# Minibinder design review: an Actinomycetes flavodoxin-like protein

The target is a flavodoxin-like domain-containing protein from Actinomycetes.

Target sequence: MTRQSPADGPAVLLVYFSRPGENYREGGRRDLDVGNTTRLAQMIAGRIDCDRYEIVAADPYPDAYDATVERNRREQEDGARPEIVGELPDLSVYDAVLIGSPVWNTRAPMIIRTFLDRTDALAGMTVHPFLTYAVGEGSVVDDYVRLCPDADVRDGLAVRGEEVDDRGDAVDGWLRGNGLL

Starting binder sequence: MPTKVSDLTPNEKEVFLAALVDYRRRNGLSTEGIKLEDVPENDPAFQEFLRMLKKQPFAAYRI

All structures and effects on binding described here come from computation, not from experiment.

## 1. Y61R

Binder Y61, in helix 3, rests against target R73 and N105. Replacing it with arginine is predicted to weaken binding relative to the starting design, which serves as the first reference. The variant cannot be placed reliably on the target, so its contacts are unknown. A likely cost is the exchange of an aromatic packing surface for a positive charge beside target R73.

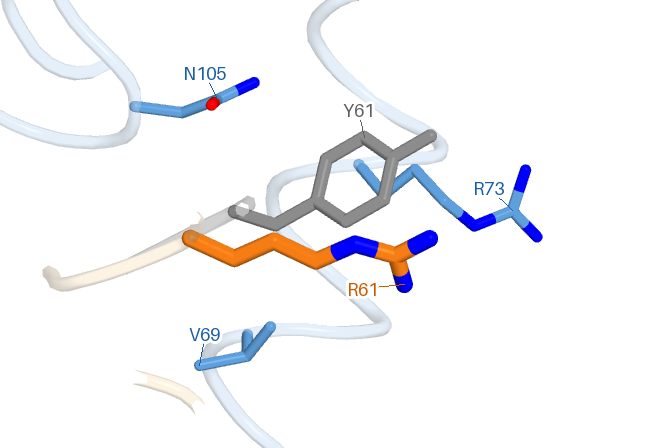
Y61R near target V69, R73 and N105, with the old side chain in gray, the new one in orange and target residues in blue. Dashes in these pictures mark polar contacts in a single prediction; the text counts only contacts that most of the models share.

## 2. E14Q

In helix 1, binder E14 forms a hydrogen bond to target T106 and a salt bridge with R107. With glutamine here, computed binding goes down, and the binding geometry is uncertain. Glutamine keeps the size and hydrogen-bonding ability of glutamate but cannot form a salt bridge. It may leave a polar group at the interface with too little compensation for the water it sheds.

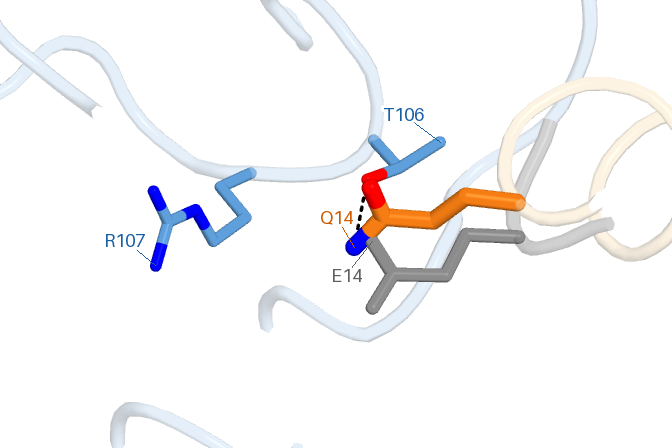
E14Q beside target T106 and R107.

## 3. A18D and Y61W

Binder A18, in helix 1, lies against target G136, while binder Y61 contacts target R73 and N105. The design with aspartate at 18 and tryptophan at 61 ranks far lower than the reference.

No dependable structure emerges. A close approach to a target glycine probably leaves little room for a charged side chain, and tryptophan may not fit the tyrosine site. Neither substitution is tested alone, so their shares of the loss are unknown.

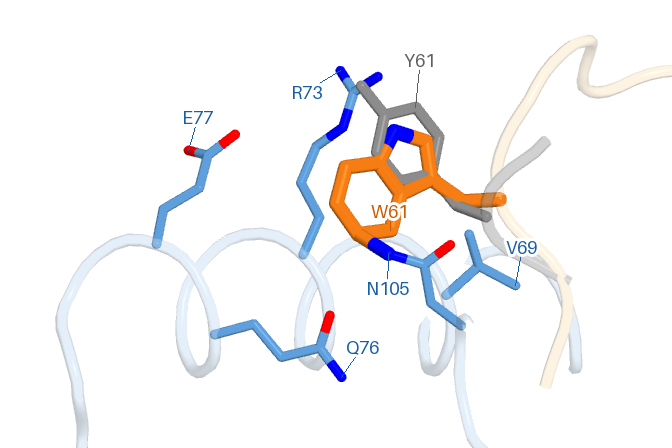
Y61W with target V69, R73, Q76, E77 and N105.

## 4. D22P

Binder D22, further along helix 1, hydrogen-bonds to target Y133 and pairs with the charge of R160. Proline at this position is predicted to destabilize the complex greatly, and the calculation finds no trustworthy placement. Proline can make neither side-chain interaction, and because it lacks a backbone NH it may also distort the helix.

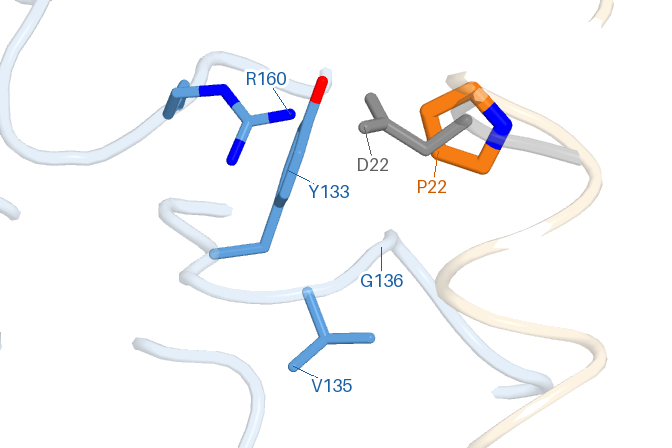
D22P laid onto the reference pose, near target Y133, V135, G136 and R160.

## 5. Q56W

Binder Q56, in the loop between helices 2 and 3, only grazes target Y24 and R29. Tryptophan leaves computed binding essentially unchanged, and the starting design remains the reference.

The new ring lies against target Y24, G27 and G28, and binder V15 gains contact with target V135. The added packing brings no evident benefit, perhaps because this surface does not enclose the ring enough to reward it.

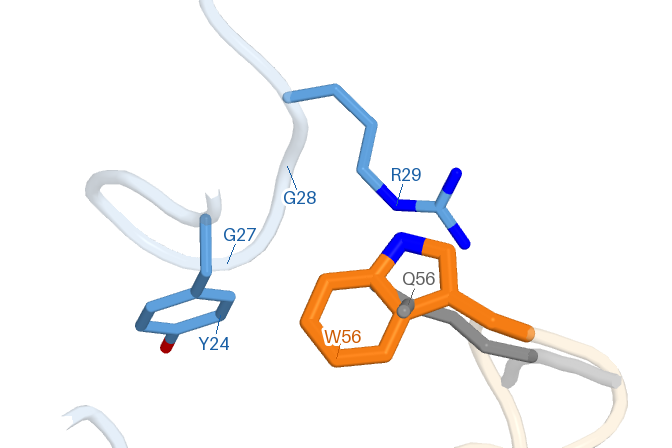
Q56W alongside target Y24, G27, G28 and R29.

## 6. D22W

This design puts tryptophan in place of binder D22, the partner of target Y133 and R160. It is strongly disfavored by the calculation, and its contacts cannot be assigned with confidence. Tryptophan is much more compatible with a helix than proline is, so the two results together suggest that the small acidic side chain itself matters, although bulk may add a penalty here.

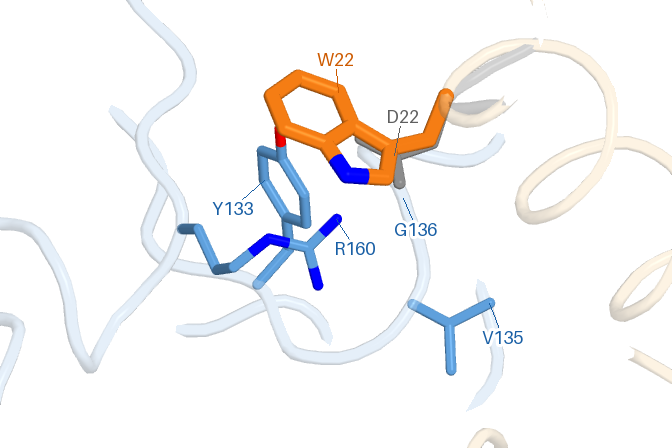
D22W superimposed on the reference pose, with target Y133, V135, G136 and R160.

## 7. Q56D

Aspartate replaces binder Q56, the loop residue in slight contact with target Y24 and R29. Computed binding goes up sharply, and this design becomes the reference.

D56 forms a salt bridge with target R29. Since neutral glutamine and bulky tryptophan perform alike, the gain most likely comes from matching the arginine's charge. Q56D is carried forward.

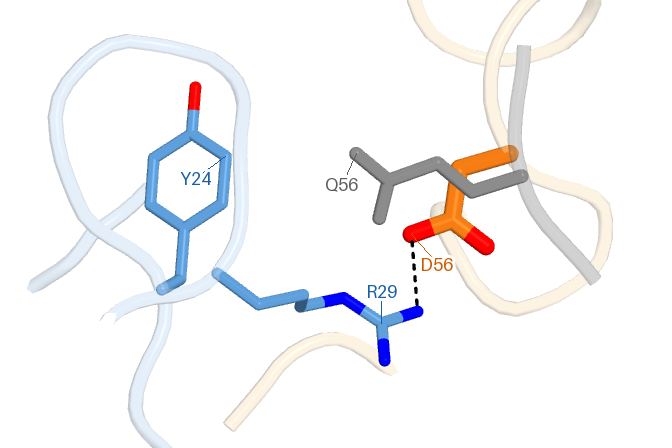
Q56D next to target Y24 and R29.

## 8. I63E

The binder's last residue, I63, nestles among target Y65, T68, V69 and W104, with a backbone hydrogen bond to Y65. Changing it to glutamate is predicted to weaken binding, so isoleucine stays.

E63 leaves that site to lie against target P102 and Y133, with a backbone-to-backbone hydrogen bond to V103. Its neighbors shift too. Binder R62 loses its hydrogen bond to target Y24 and its packing with A134 and V135 while gaining Y65, and binder Y61 picks up target V69. A carboxylate probably suits the largely nonpolar site poorly, prompting the tail to rearrange.

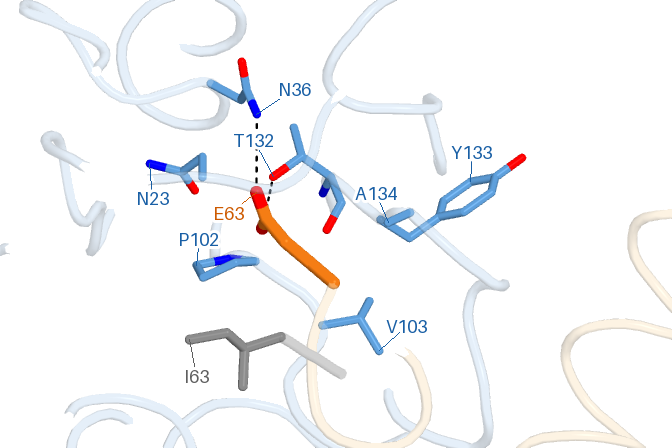
I63E with target residues including P102, V103, Y133 and A134.

## 9. V15S and R26W

Both substitutions lie in helix 1, where binder V15 contacts target T106 and V135, and binder R26 sits near the like charge of target R160. With serine at 15 and tryptophan at 26, the design ranks lower and is set aside.

S15 keeps only marginal contact with target T106 and V135, and W26 hardly reaches Y133 and R160. Lost valine packing may outweigh any relief of charge repulsion, but the two effects are not separated.

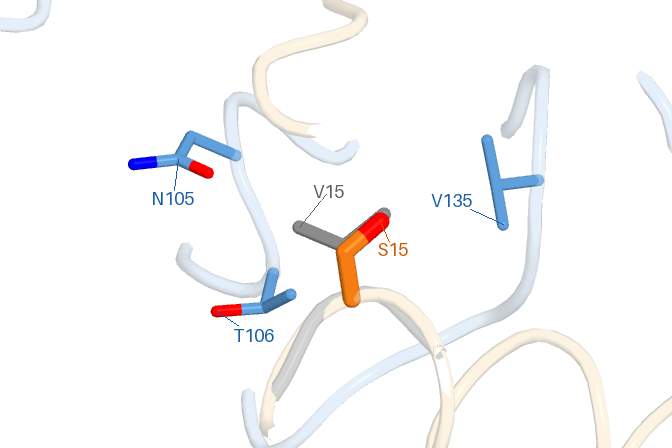
V15S near target N105, T106 and V135.

## 10. M52A

Binder M52, in helix 2, just brushes target V135. Shortening it to alanine makes no appreciable difference to predicted binding, and the reference keeps methionine. A52 has no persistent target contact, which suggests that the methionine's light touch contributes little in this setting.

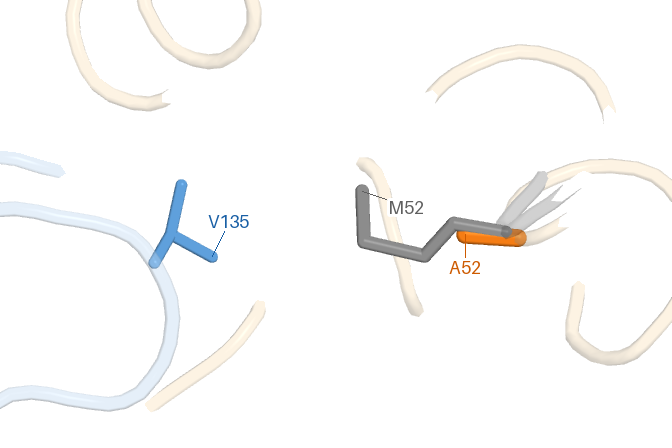
M52A and target V135.

## 11. I63Q

Glutamine now replaces binder I63 in the site formed by target Y65, T68, V69 and W104. The calculation disfavors this substitution.

Q63 retains the backbone hydrogen bond to target Y65 and contact with V69 and W104, and it adds a hydrogen bond to N72. Binder Y61 also gains contact with target V69. However, residue 63 no longer packs against Y65 and T68. Together with I63E, this suggests that nonpolar packing is worth more here than an extra polar interaction.

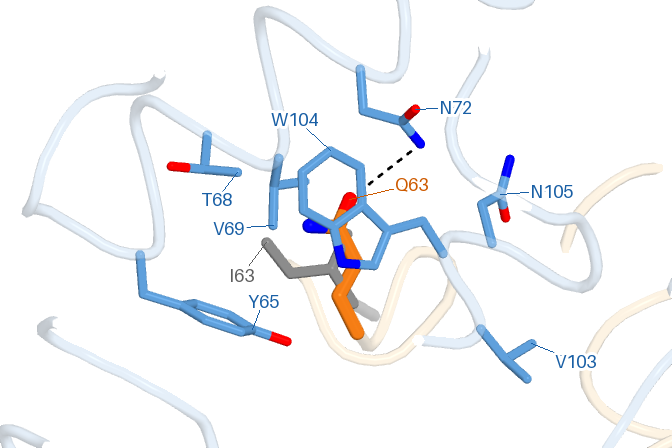
I63Q among target residues including Y65, T68, V69, N72 and W104.

## 12. F58L

Binder F58, in helix 3, leans on D66 and V69 of a target helix. Leucine in its place is predicted to stabilize the complex, and F58L joins Q56D in the reference.

L58 touches the same two residues, so the contacts alone do not explain the gain. A smaller aliphatic side chain may fit this surface more easily than a rigid ring.

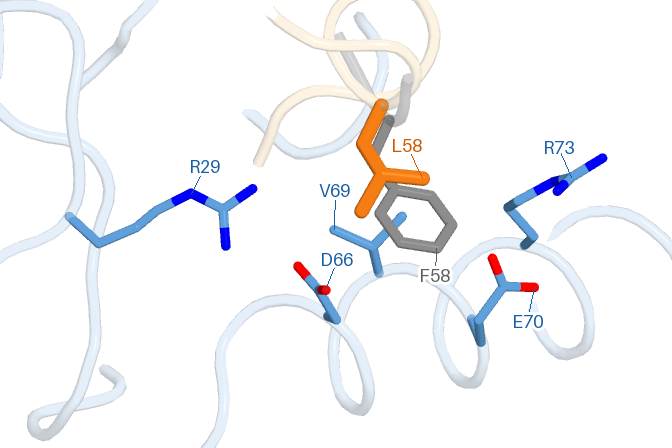
F58L with target R29, D66, V69, E70 and R73.

## 13. E14L and R62G

In the current reference, binder E14 packs against and hydrogen-bonds to target T106. Binder R62, in the terminal loop, hydrogen-bonds to target Y24, contacts Y24, A134 and V135, and shares a backbone hydrogen bond with N105. With leucine at 14 and glycine at 62, the design ranks higher, and both substitutions enter the reference.

The new residues make only glancing contacts: L14 with target T106, and G62 with Y65, V103, W104, A134 and V135. Elsewhere, binder D56 gains packing with target Y24, and binder L58 trades its contact with V69 for packing and a backbone hydrogen bond to Y65.

Glycine may let the binder's C-terminal segment settle more comfortably, and leucine may avoid the desolvation cost proposed for glutamine at 14. Neither substitution can take the credit alone, and one could be masking a cost of the other.

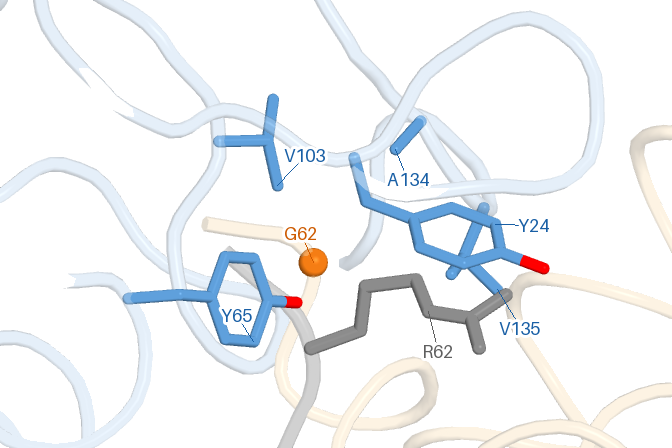
R62G beside target Y24, Y65, V103, A134 and V135.

## 14. R25K

Binder R25, in helix 1, forms a salt bridge with target E137. The lysine variant ranks about level with the reference, which retains arginine. K25 makes the same salt bridge, so either positive side chain appears adequate.

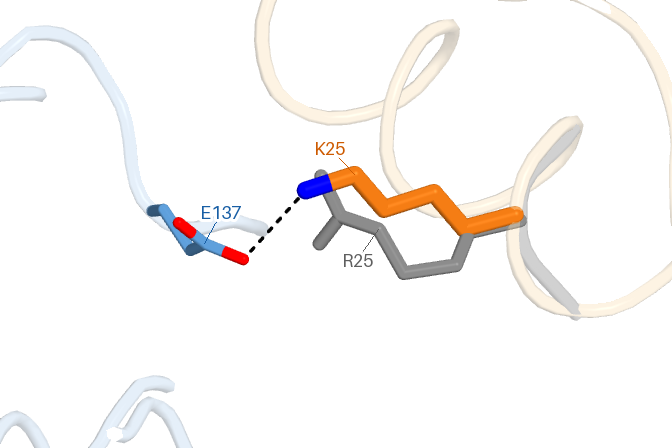
R25K opposite target E137.

## 15. V15T and A59I

Binder V15 contacts target T106 and V135, and binder A59, in helix 3, rests on target Y24. With threonine at 15 and isoleucine at 59, computed binding holds about steady, and neither is carried forward.

T15 packs only against target V135, while I59 reaches both Y24 and V135. Binder G62 gains a backbone hydrogen bond with target N105. Against that, binder M52 loses its packing with V135, D56 its packing with Y24, and L58 its backbone hydrogen bond to Y65. These gains and losses plausibly cancel.

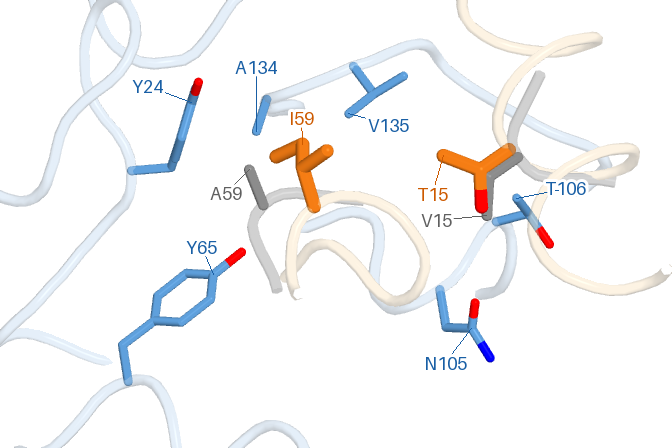
A59I and V15T with target Y24, Y65, N105, T106, A134 and V135.

## The final design and what the target wants

Design 13 is the best overall. It carries E14L, Q56D, F58L and R62G, ranks far higher than the start, and has a confidently predicted interface.

Final binder sequence: MPTKVSDLTPNEKLVFLAALVDYRRRNGLSTEGIKLEDVPENDPAFQEFLRMLKKDPLAAYGI

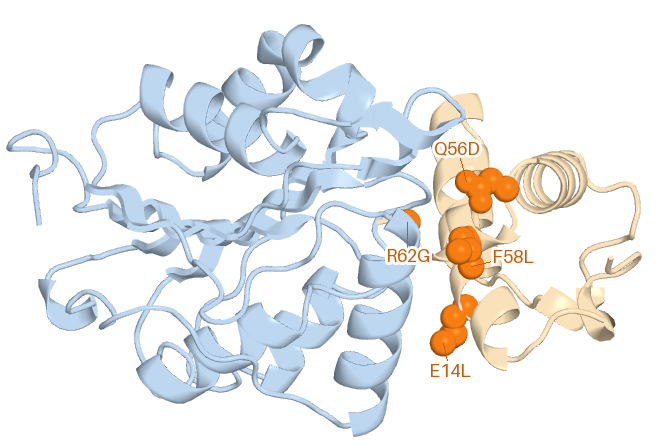
The final complex, with the target in pale blue, the binder in pale orange and the side chains that differ from the start as orange spheres.

The predictions favor aspartates facing two target arginines: binder D56 with R29, the clearest single gain, and binder D22 with R160 and the neighboring Y133. Opposite target E137, binder position 25 accepts either arginine or lysine.

They also favor well-fitted nonpolar packing near the binder's C-terminus: isoleucine at 63 against target Y65, T68, V69 and W104, leucine over phenylalanine at 58, and tyrosine over arginine at 61 beside target R73. Leucine at 14 and glycine at 62 are supported only as a pair. Keeping binder A18 small against target G136 and retaining a branched side chain at 15 look prudent, though the evidence comes from double substitutions.

The calculations argue against proline or tryptophan at 22, polar or acidic side chains at 63, a positive charge at 61, and glutamine in place of glutamate at 14. Extra contact alone, as with tryptophan at 56, need not improve predicted binding.